# Antibody Fv swaps against the copper chaperone CopZ

A loop cysteine, the first of a Cys-X-X-Cys motif, was the most distinctive residue of this site on CopZ, a copper chaperone from Cyanophyceae. Around it lay small alanines and the faces of two helices.

Target sequence: MAIEVKVPDMACAACASTITQAIQKLDATAEVRANLETKLVFIETKQPDETVKSVITEAGYTVE

Starting Fv: VH: QVQLKQSGPGLVQPSQSLSITCTVSGFSSTGYRVHWVRQSPGKGLEWLGVILALDLTNYNTPFTSRLSINKDNSKSQVFFKMNSLQSNDTAIYYCARDSRPGGGYILYWGQGTLVTVSA VL: DILLTQSPVILSVSPGERVSFSCRASQSVSNVLHWYQQRTNGSPRLLIKYATTLMDGIPSRFSGSGSGTDFTLSINSVESEDIADYYCQQAYDFPFTFGAGTKLELK

Here is the predicted structure of the unmutated complex.
Amino acid sequence: MAIEVKVPDMACAACASTITQAIQKLDATAEVRANLETKLVFIETKQPDETVKSVITEAGYTVE
Amino acid sequence: QVQLKQSGPGLVQPSQSLSITCTVSGFSSTGYRVHWVRQSPGKGLEWLGVILALDLTNYNTPFTSRLSINKDNSKSQVFFKMNSLQSNDTAIYYCARDSRPGGGYILYWGQGTLVTVSA
Amino acid sequence: DILLTQSPVILSVSPGERVSFSCRASQSVSNVLHWYQQRTNGSPRLLIKYATTLMDGIPSRFSGSGSGTDFTLSINSVESEDIADYYCQQAYDFPFTFGAGTKLELK
Repeated sequence: MAIEVKVPDMACAACASTITQAIQKLDATAEVRANLETKLVFIETKQPDETVKSVITEAGYTVE
Repeated sequence: QVQLKQSGPGLVQPSQSLSITCTVSGFSSTGYRVHWVRQSPGKGLEWLGVILALDLTNYNTPFTSRLSINKDNSKSQVFFKMNSLQSNDTAIYYCARDSRPGGGYILYWGQGTLVTVSA
Repeated sequence: DILLTQSPVILSVSPGERVSFSCRASQSVSNVLHWYQQRTNGSPRLLIKYATTLMDGIPSRFSGSGSGTDFTLSINSVESEDIADYYCQQAYDFPFTFGAGTKLELK
């Protein structure tokens, strides 16, 4: 299953790395692709959408 | 106002471990990220690593085998431990905090801990 | 790792002169480059965040410019309290890195 999440405060590659680490701590098999221009994060995971968004928020980022 | 206060020994024998505690006060409720930076005449300012939310860490590559950073949120403390110190590890060690997630600019610096590794 | 090269190593100028500090990155860091001042026996002090944003409490004679790989910190009229070392730092990607610094001294 795949979701796309907008993270407006993802300003740099280090931010994308941190978000990826947070998601992969939740699901080690997840595929994460971040676009720093659009602020969109594409996530392939079996975890529920709400759980993924919560992890990004817990990592300190804003989810639209 | 945010303050970072550092404690730990200043003189270390070769091959011993360095432990520094950073206590963060004057804080708002937002999650905080604590960076560790050292400064020496030979290498200038050198970023060592960071502890983030969810206890995520990122260490500078040369230090991954001997550095650990941990925190105790109930005491607002961050613990820096580095093993196997040698004379070229002599430096001033800072804990430092960015003000918000993202951007990685360091607004709040501790007072520094001079660590001397005896010959 | 992203290398930051600062030049020159030492700037020696008279009070009232304009000075500029150069920082060049080995690859683009977008605008995620920050400038710090460090006086003797002090901790670093953030002057400018995101290449151009002057921090509260920093005198308006300081300014920053640039993006991508080439960045400049400027003081439009140097004062005696500006004697310090100046560092650039990128936070675009891990590991974060600092330049080697430029020492400002007055004649």

Every structure and binding effect described here was computed, and none was measured. HC and LC mark the antibody's heavy and light chains, each numbered sequentially, and residues without either label belong to CopZ.

In the starting design, which served as the first lead, CDR-L3 lay against Cys12, Ala13 and Ala14. CDR-H2 covered the helical patch around Gln21, Lys25 and Ala59, and CDR-H3 reached Gly60.

## HC glycine 102 to proline

With proline at this CDR-H3 position, predicted affinity was higher than for the starting design. The glycine had only grazed Cys15 and Tyr61, whereas the proline packed against Asp9 and Ala11, and neighbouring HC Pro101 gained Tyr61. Proline restricts the backbone, so it may have held the loop in a shape that suited the target. This mutant became the current lead.

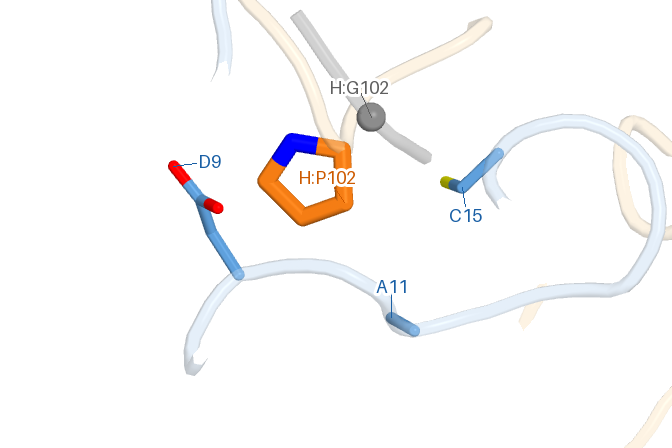
HC glycine 102 to proline near Asp9, Ala11 and Cys15, with the old side chain gray, the new one orange and target residues blue. Dashes in these pictures mark polar contacts in a single prediction; a bond that most other predictions lack is treated as absent in the text.

## HC alanine 53 to leucine, LC valine 32 to phenylalanine, LC aspartate 93 to glutamate

The triple mutant scored above the current lead. In CDR-L1, LC Phe32 packed on Ala11 and Cys12, which the shorter valine had hardly reached. HC Leu53 kept the alanine's contact with Ala59, while LC Glu93 only brushed Ala13, where the aspartate had packed. HC Leu54 lost Ala22, and HC Pro102 lost Asp9.

An aromatic ring covering the small, nonpolar cysteine loop was a plausible source of the gain, though no swap was isolated. All three were carried forward in the new lead.

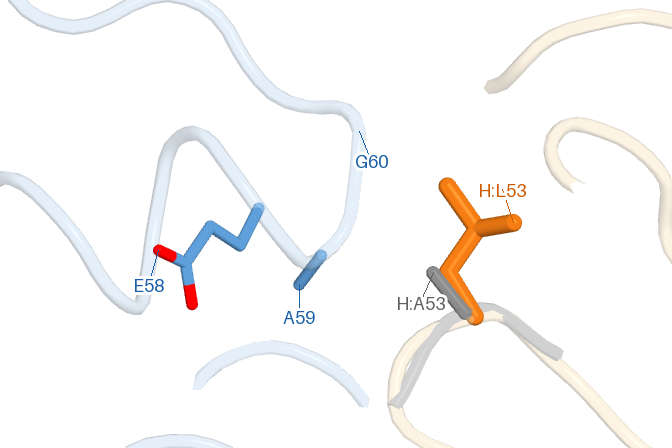
HC alanine 53 to leucine beside Glu58, Ala59 and Gly60.

## LC phenylalanine 32 to tryptophan, tyrosine 92 to isoleucine, phenylalanine 96 to valine

Predicted affinity was far lower than for the current lead. LC Trp32 still covered Ala11 and Cys12, but LC Ile92 lost the tyrosine's packing on Cys12 and Ala13, along with the backbone hydrogen bond to Ala13. LC Val96 no longer reached Ala14. The HC Asn58 hydrogen bond to Gln21 and the HC Pro102 contact with Ala11 also disappeared. Shrinking two CDR-L3 aromatics probably left the target's small residues poorly covered.

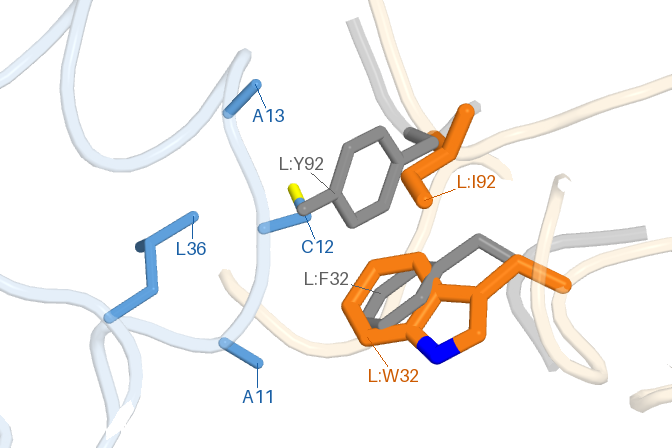
LC tyrosine 92 to isoleucine and phenylalanine 32 to tryptophan near Ala11, Cys12, Ala13 and Leu36.

## HC asparagine 58 to glutamine, HC glycine 103 to alanine, LC tyrosine 92 to tryptophan

The predicted effect was about neutral, and the current lead stayed. HC Gln58 preserved the amide hydrogen bond to Gln21, and HC position 103 had no stable target contact before or after. LC Trp92 retained the tyrosine's packing and both backbone bonds while adding Leu36. These conservative swaps left the interface chemistry largely intact.

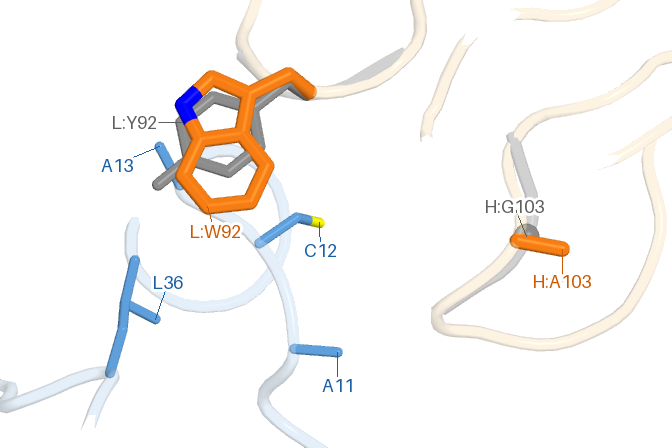
LC tyrosine 92 to tryptophan and HC glycine 103 to alanine, with Ala11, Cys12, Ala13 and Leu36.

## HC leucine 54 to tryptophan, LC phenylalanine 32 to tryptophan, LC phenylalanine 94 to leucine

This mutant scored far below the current lead and could not be placed reliably on CopZ. HC Leu54 had packed on Glu58 and Ala59 and bonded to Lys25 through its backbone, while the two LC phenylalanines had covered Ala11, Cys12 and Ala14. Tryptophan may have been too bulky between the helices, but the cause could not be assigned.

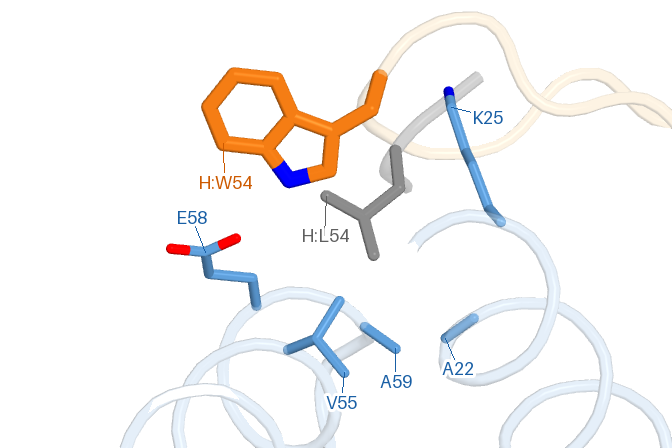
HC leucine 54 to tryptophan, overlaid on the earlier design's pose, among Ala22, Lys25, Val55, Glu58 and Ala59.

## HC leucine 53 to proline, HC asparagine 58 to tyrosine, LC phenylalanine 94 to methionine

These swaps were expected to reduce affinity sharply. HC Pro53 and LC Met94 maintained the contacts with Ala59 and Ala14, respectively. HC Tyr58, however, merely grazed Gln21 where the asparagine had made a hydrogen bond, and the HC Thr57 backbone lost its bond to Gln21 too. Losing both polar anchors probably mattered, although proline may also have strained CDR-H2.

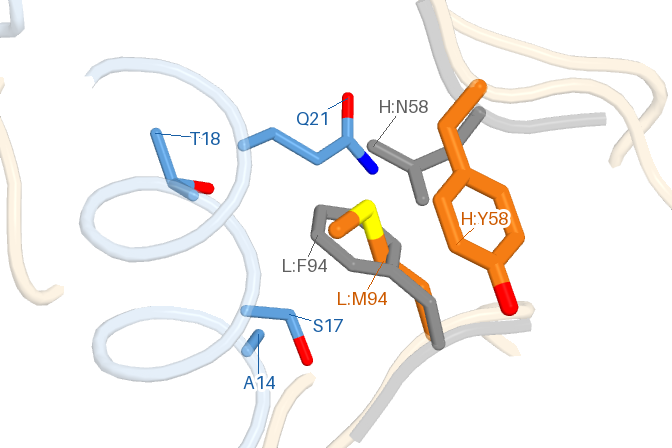
LC phenylalanine 94 to methionine and HC asparagine 58 to tyrosine near Ala14, Ser17, Thr18 and Gln21.

## HC leucine 54 to tyrosine, HC leucine 56 to lysine, LC alanine 91 to glycine

The predicted effect was strongly negative, and no dependable binding pose emerged. The two leucines had covered both helices, with HC Leu56 resting on Gln21, Ala22 and Lys25, whereas LC Ala91 had only skimmed Cys12 and Ala14. Putting a positive charge in that greasy spot beside Lys25 was one possible problem, and extra bulk at HC position 54 was another.

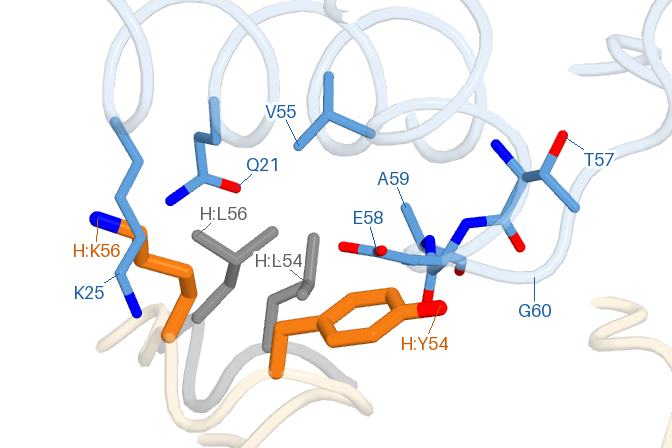
HC leucine 54 to tyrosine and leucine 56 to lysine, overlaid on the earlier design's pose, near Gln21, Lys25, Glu58 and Ala59.

## HC leucine 56 to phenylalanine

On its own, this swap left predicted affinity far lower than the current lead's. Phenylalanine touched the same Gln21, Ala22 and Lys25, but the HC Leu54 backbone lost its hydrogen bond to Lys25. The larger, rigid ring may have nudged CDR-H2 out of position, which suggested that shape mattered here as well as hydrophobicity.

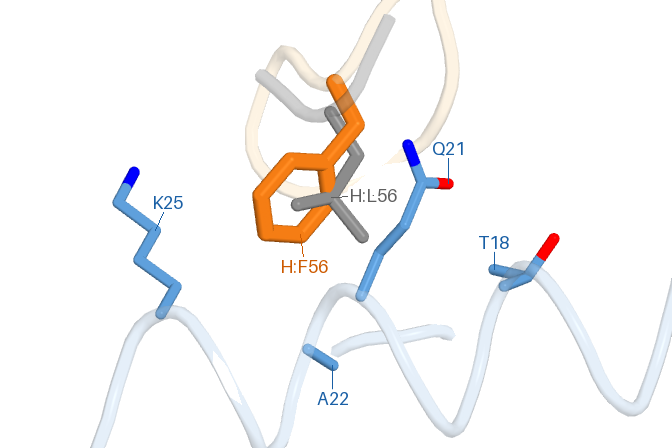
HC leucine 56 to phenylalanine against Thr18, Gln21, Ala22 and Lys25.

## HC valine 34 to isoleucine

The mutant scored level with the current lead and was not kept. Neither side chain at this CDR-H1 position made lasting contact with CopZ, so the extra carbon apparently had little to contribute.

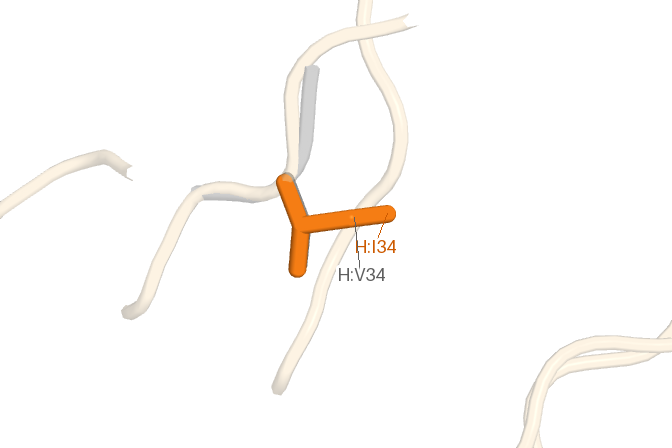
HC valine 34 to isoleucine, with no target residue close enough to be drawn.

## HC arginine 33 to proline

Predicted affinity was essentially unchanged, so the current lead stood. The arginine in CDR-H1 had lightly touched Tyr61, and the proline made no stable contact. HC Pro102 also slipped off Ala11, which suggested that neither contact was essential.

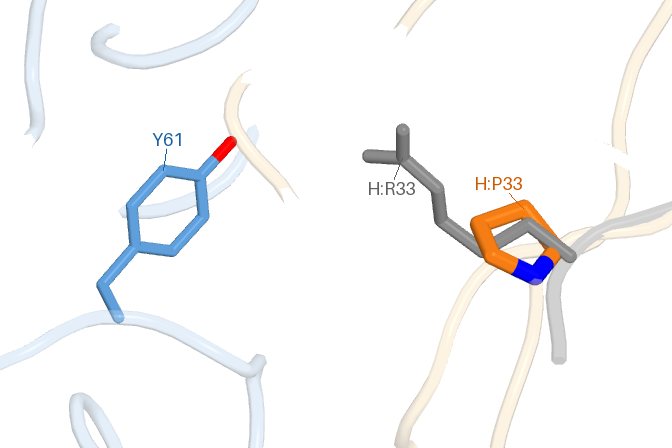
HC arginine 33 to proline near Tyr61.

## HC asparagine 58 to threonine, LC alanine 91 to tryptophan, LC phenylalanine 94 to leucine

This combination was expected to hurt considerably, and its pose was too uncertain to read. It replaced a hydrogen-bond partner of Gln21, a small residue skirting Cys12 and Ala14, and a ring packed on Ala14. Tryptophan may have crowded the space that LC Ala91 had occupied, though the other swaps could also have contributed.

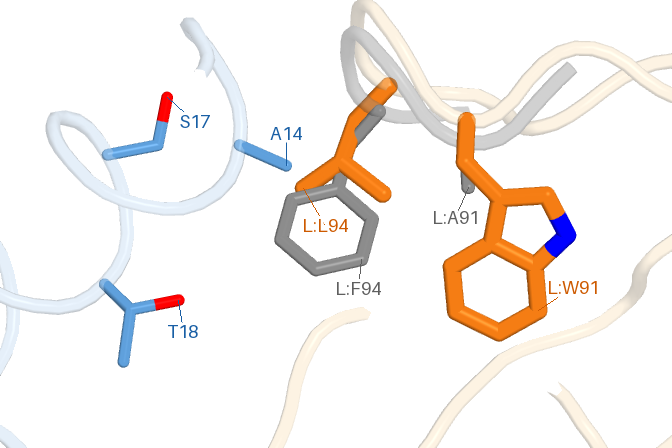
LC alanine 91 to tryptophan and phenylalanine 94 to leucine, overlaid on the earlier design's pose, near Ala14, Ser17 and Thr18.

## HC leucine 53 to isoleucine, threonine 57 to glutamate, asparagine 58 to threonine

The mutant scored below the current lead. HC Ile53 still packed on Ala59, and both hydrogen bonds to Gln21 survived, from the HC Glu57 backbone and from HC Thr58. The contacts therefore did not explain the decline.

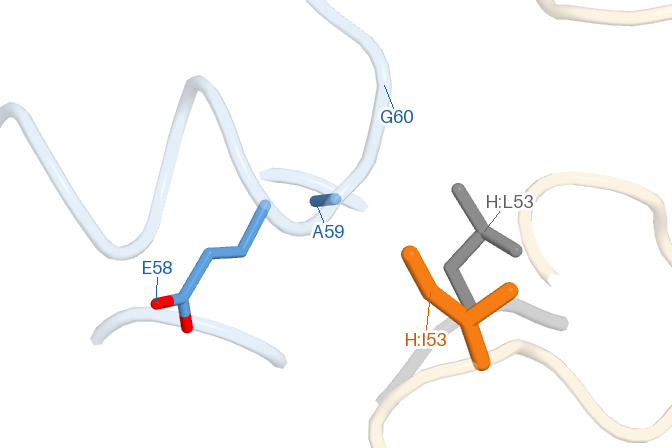
HC leucine 53 to isoleucine beside Glu58, Ala59 and Gly60.

## HC aspartate 55 to tryptophan, HC leucine 56 to methionine, LC tyrosine 92 to threonine

Predicted affinity was much lower, with no trustworthy placement on the target. HC Asp55 had been at the fringe of Lys25, but HC Leu56 had packed on the helix and LC Tyr92 on Cys12 and Ala13. Disturbing both ends of the interface at once may have been more than the complex could tolerate.

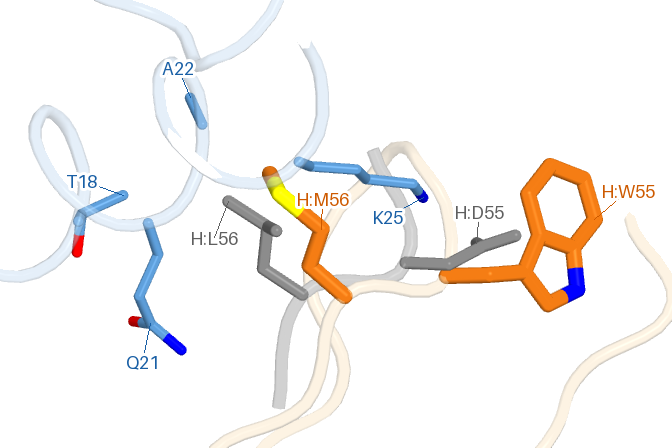
HC leucine 56 to methionine and aspartate 55 to tryptophan, overlaid on the earlier design's pose, near Thr18, Gln21, Ala22 and Lys25.

## LC tyrosine 92 to tryptophan

Tested alone, this swap was expected neither to help nor to hurt, and it was not adopted. Tryptophan again kept the packing on Cys12 and Ala13 and the backbone bonds to Ala13 and Ala14. Its added reach to Leu36 brought no evident benefit, so either large aromatic seemed adequate.

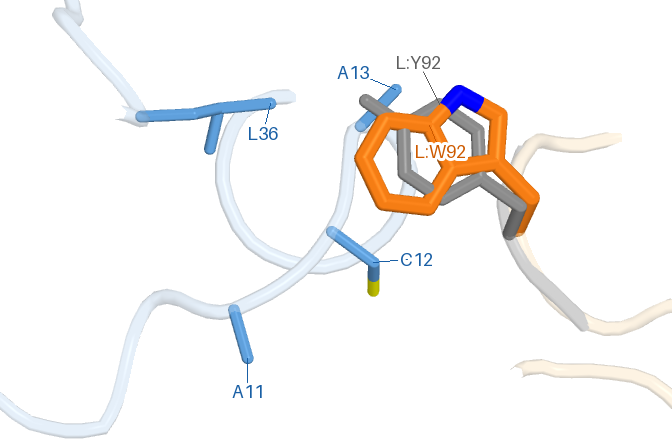
LC tyrosine 92 to tryptophan beside Ala11, Cys12, Ala13 and Leu36.

## HC proline 102 to glycine

The predicted effect of restoring glycine was strongly negative. Packing on Ala11 gave way to glancing contacts with Ala11, Cys12 and Cys15, and HC Leu56 lost Lys25. Because the Ala11 contact had earlier been lost without a penalty, the proline's value more likely lay in shaping CDR-H3.

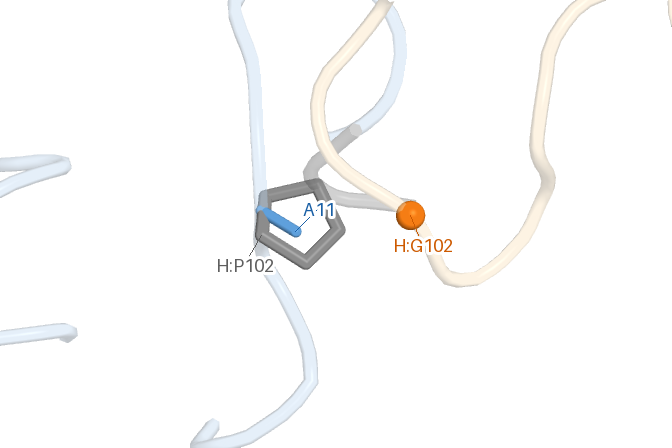
HC proline 102 to glycine near Ala11, with the old binder overlaid on the new pose.

## HC leucine 53 to tyrosine, LC phenylalanine 32 to tyrosine, LC tyrosine 92 to methionine

Together, these swaps were expected to reduce affinity. HC Tyr53 added Gly60 to the Ala59 contact, and LC Tyr32 stayed on Ala11 and Cys12. LC Met92 kept Cys12 and both backbone bonds but stopped packing on Ala13. A flexible chain may have covered this spot less well than a ring, though that swap was not isolated.

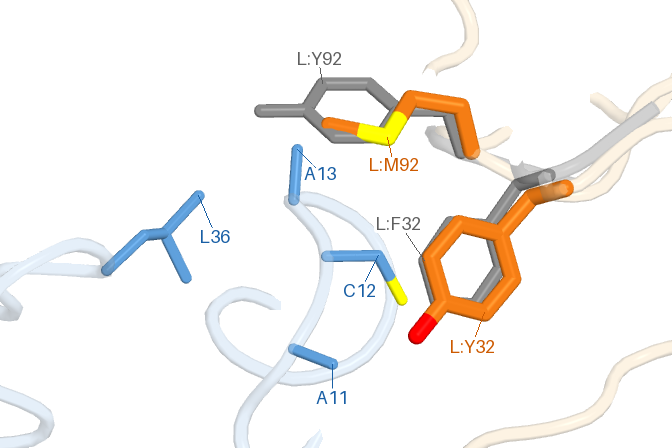
LC tyrosine 92 to methionine and phenylalanine 32 to tyrosine near Ala11, Cys12, Ala13 and Leu36.

## The final design

The best design was the lead established by the second mutant, carrying HC Leu53, HC Pro102, LC Phe32 and LC Glu93. It scored far above the starting Fv, and its interface was predicted with confidence.

Final Fv: VH: QVQLKQSGPGLVQPSQSLSITCTVSGFSSTGYRVHWVRQSPGKGLEWLGVILLLDLTNYNTPFTSRLSINKDNSKSQVFFKMNSLQSNDTAIYYCARDSRPPGGYILYWGQGTLVTVSA VL: DILLTQSPVILSVSPGERVSFSCRASQSVSNFLHWYQQRTNGSPRLLIKYATTLMDGIPSRFSGSGSGTDFTLSINSVESEDIADYYCQQAYEFPFTFGAGTKLELK

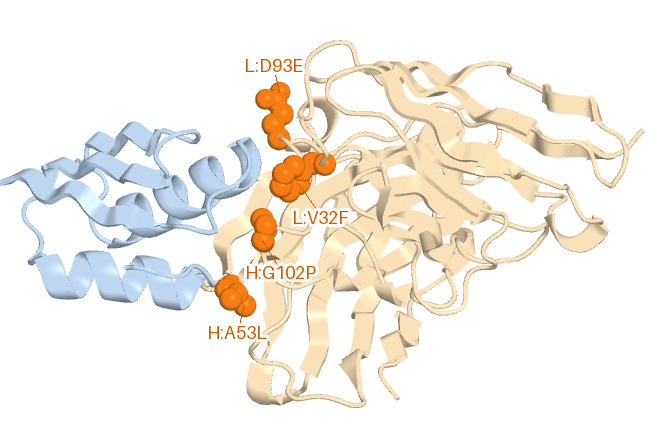
The final complex, with CopZ pale blue, the Fv pale orange and side chains that differ from the start as orange spheres.

## What CopZ wanted from a binder

Around Ala11 to Ala14, the predictions favored aromatic cover: phenylalanine at LC 32, 94 and 96, and tyrosine or tryptophan at LC 92, with its backbone bonded to Ala13 and Ala14. On the helices, they favored leucines at HC 53, 54 and 56, a backbone bond from HC 54 to Lys25, and hydrogen bonds to Gln21 from the HC 57 backbone and an amide at HC 58. Proline at HC 102 was the best-supported single gain.

The clearest things to avoid were glycine at HC 102 and phenylalanine at HC 56. Bulky rings at HC 54, HC 58 or LC 91, a positive charge at HC 56, and nonaromatic replacements for the CDR-L3 rings were also disfavored in the predictions, although that evidence came only from combined swaps.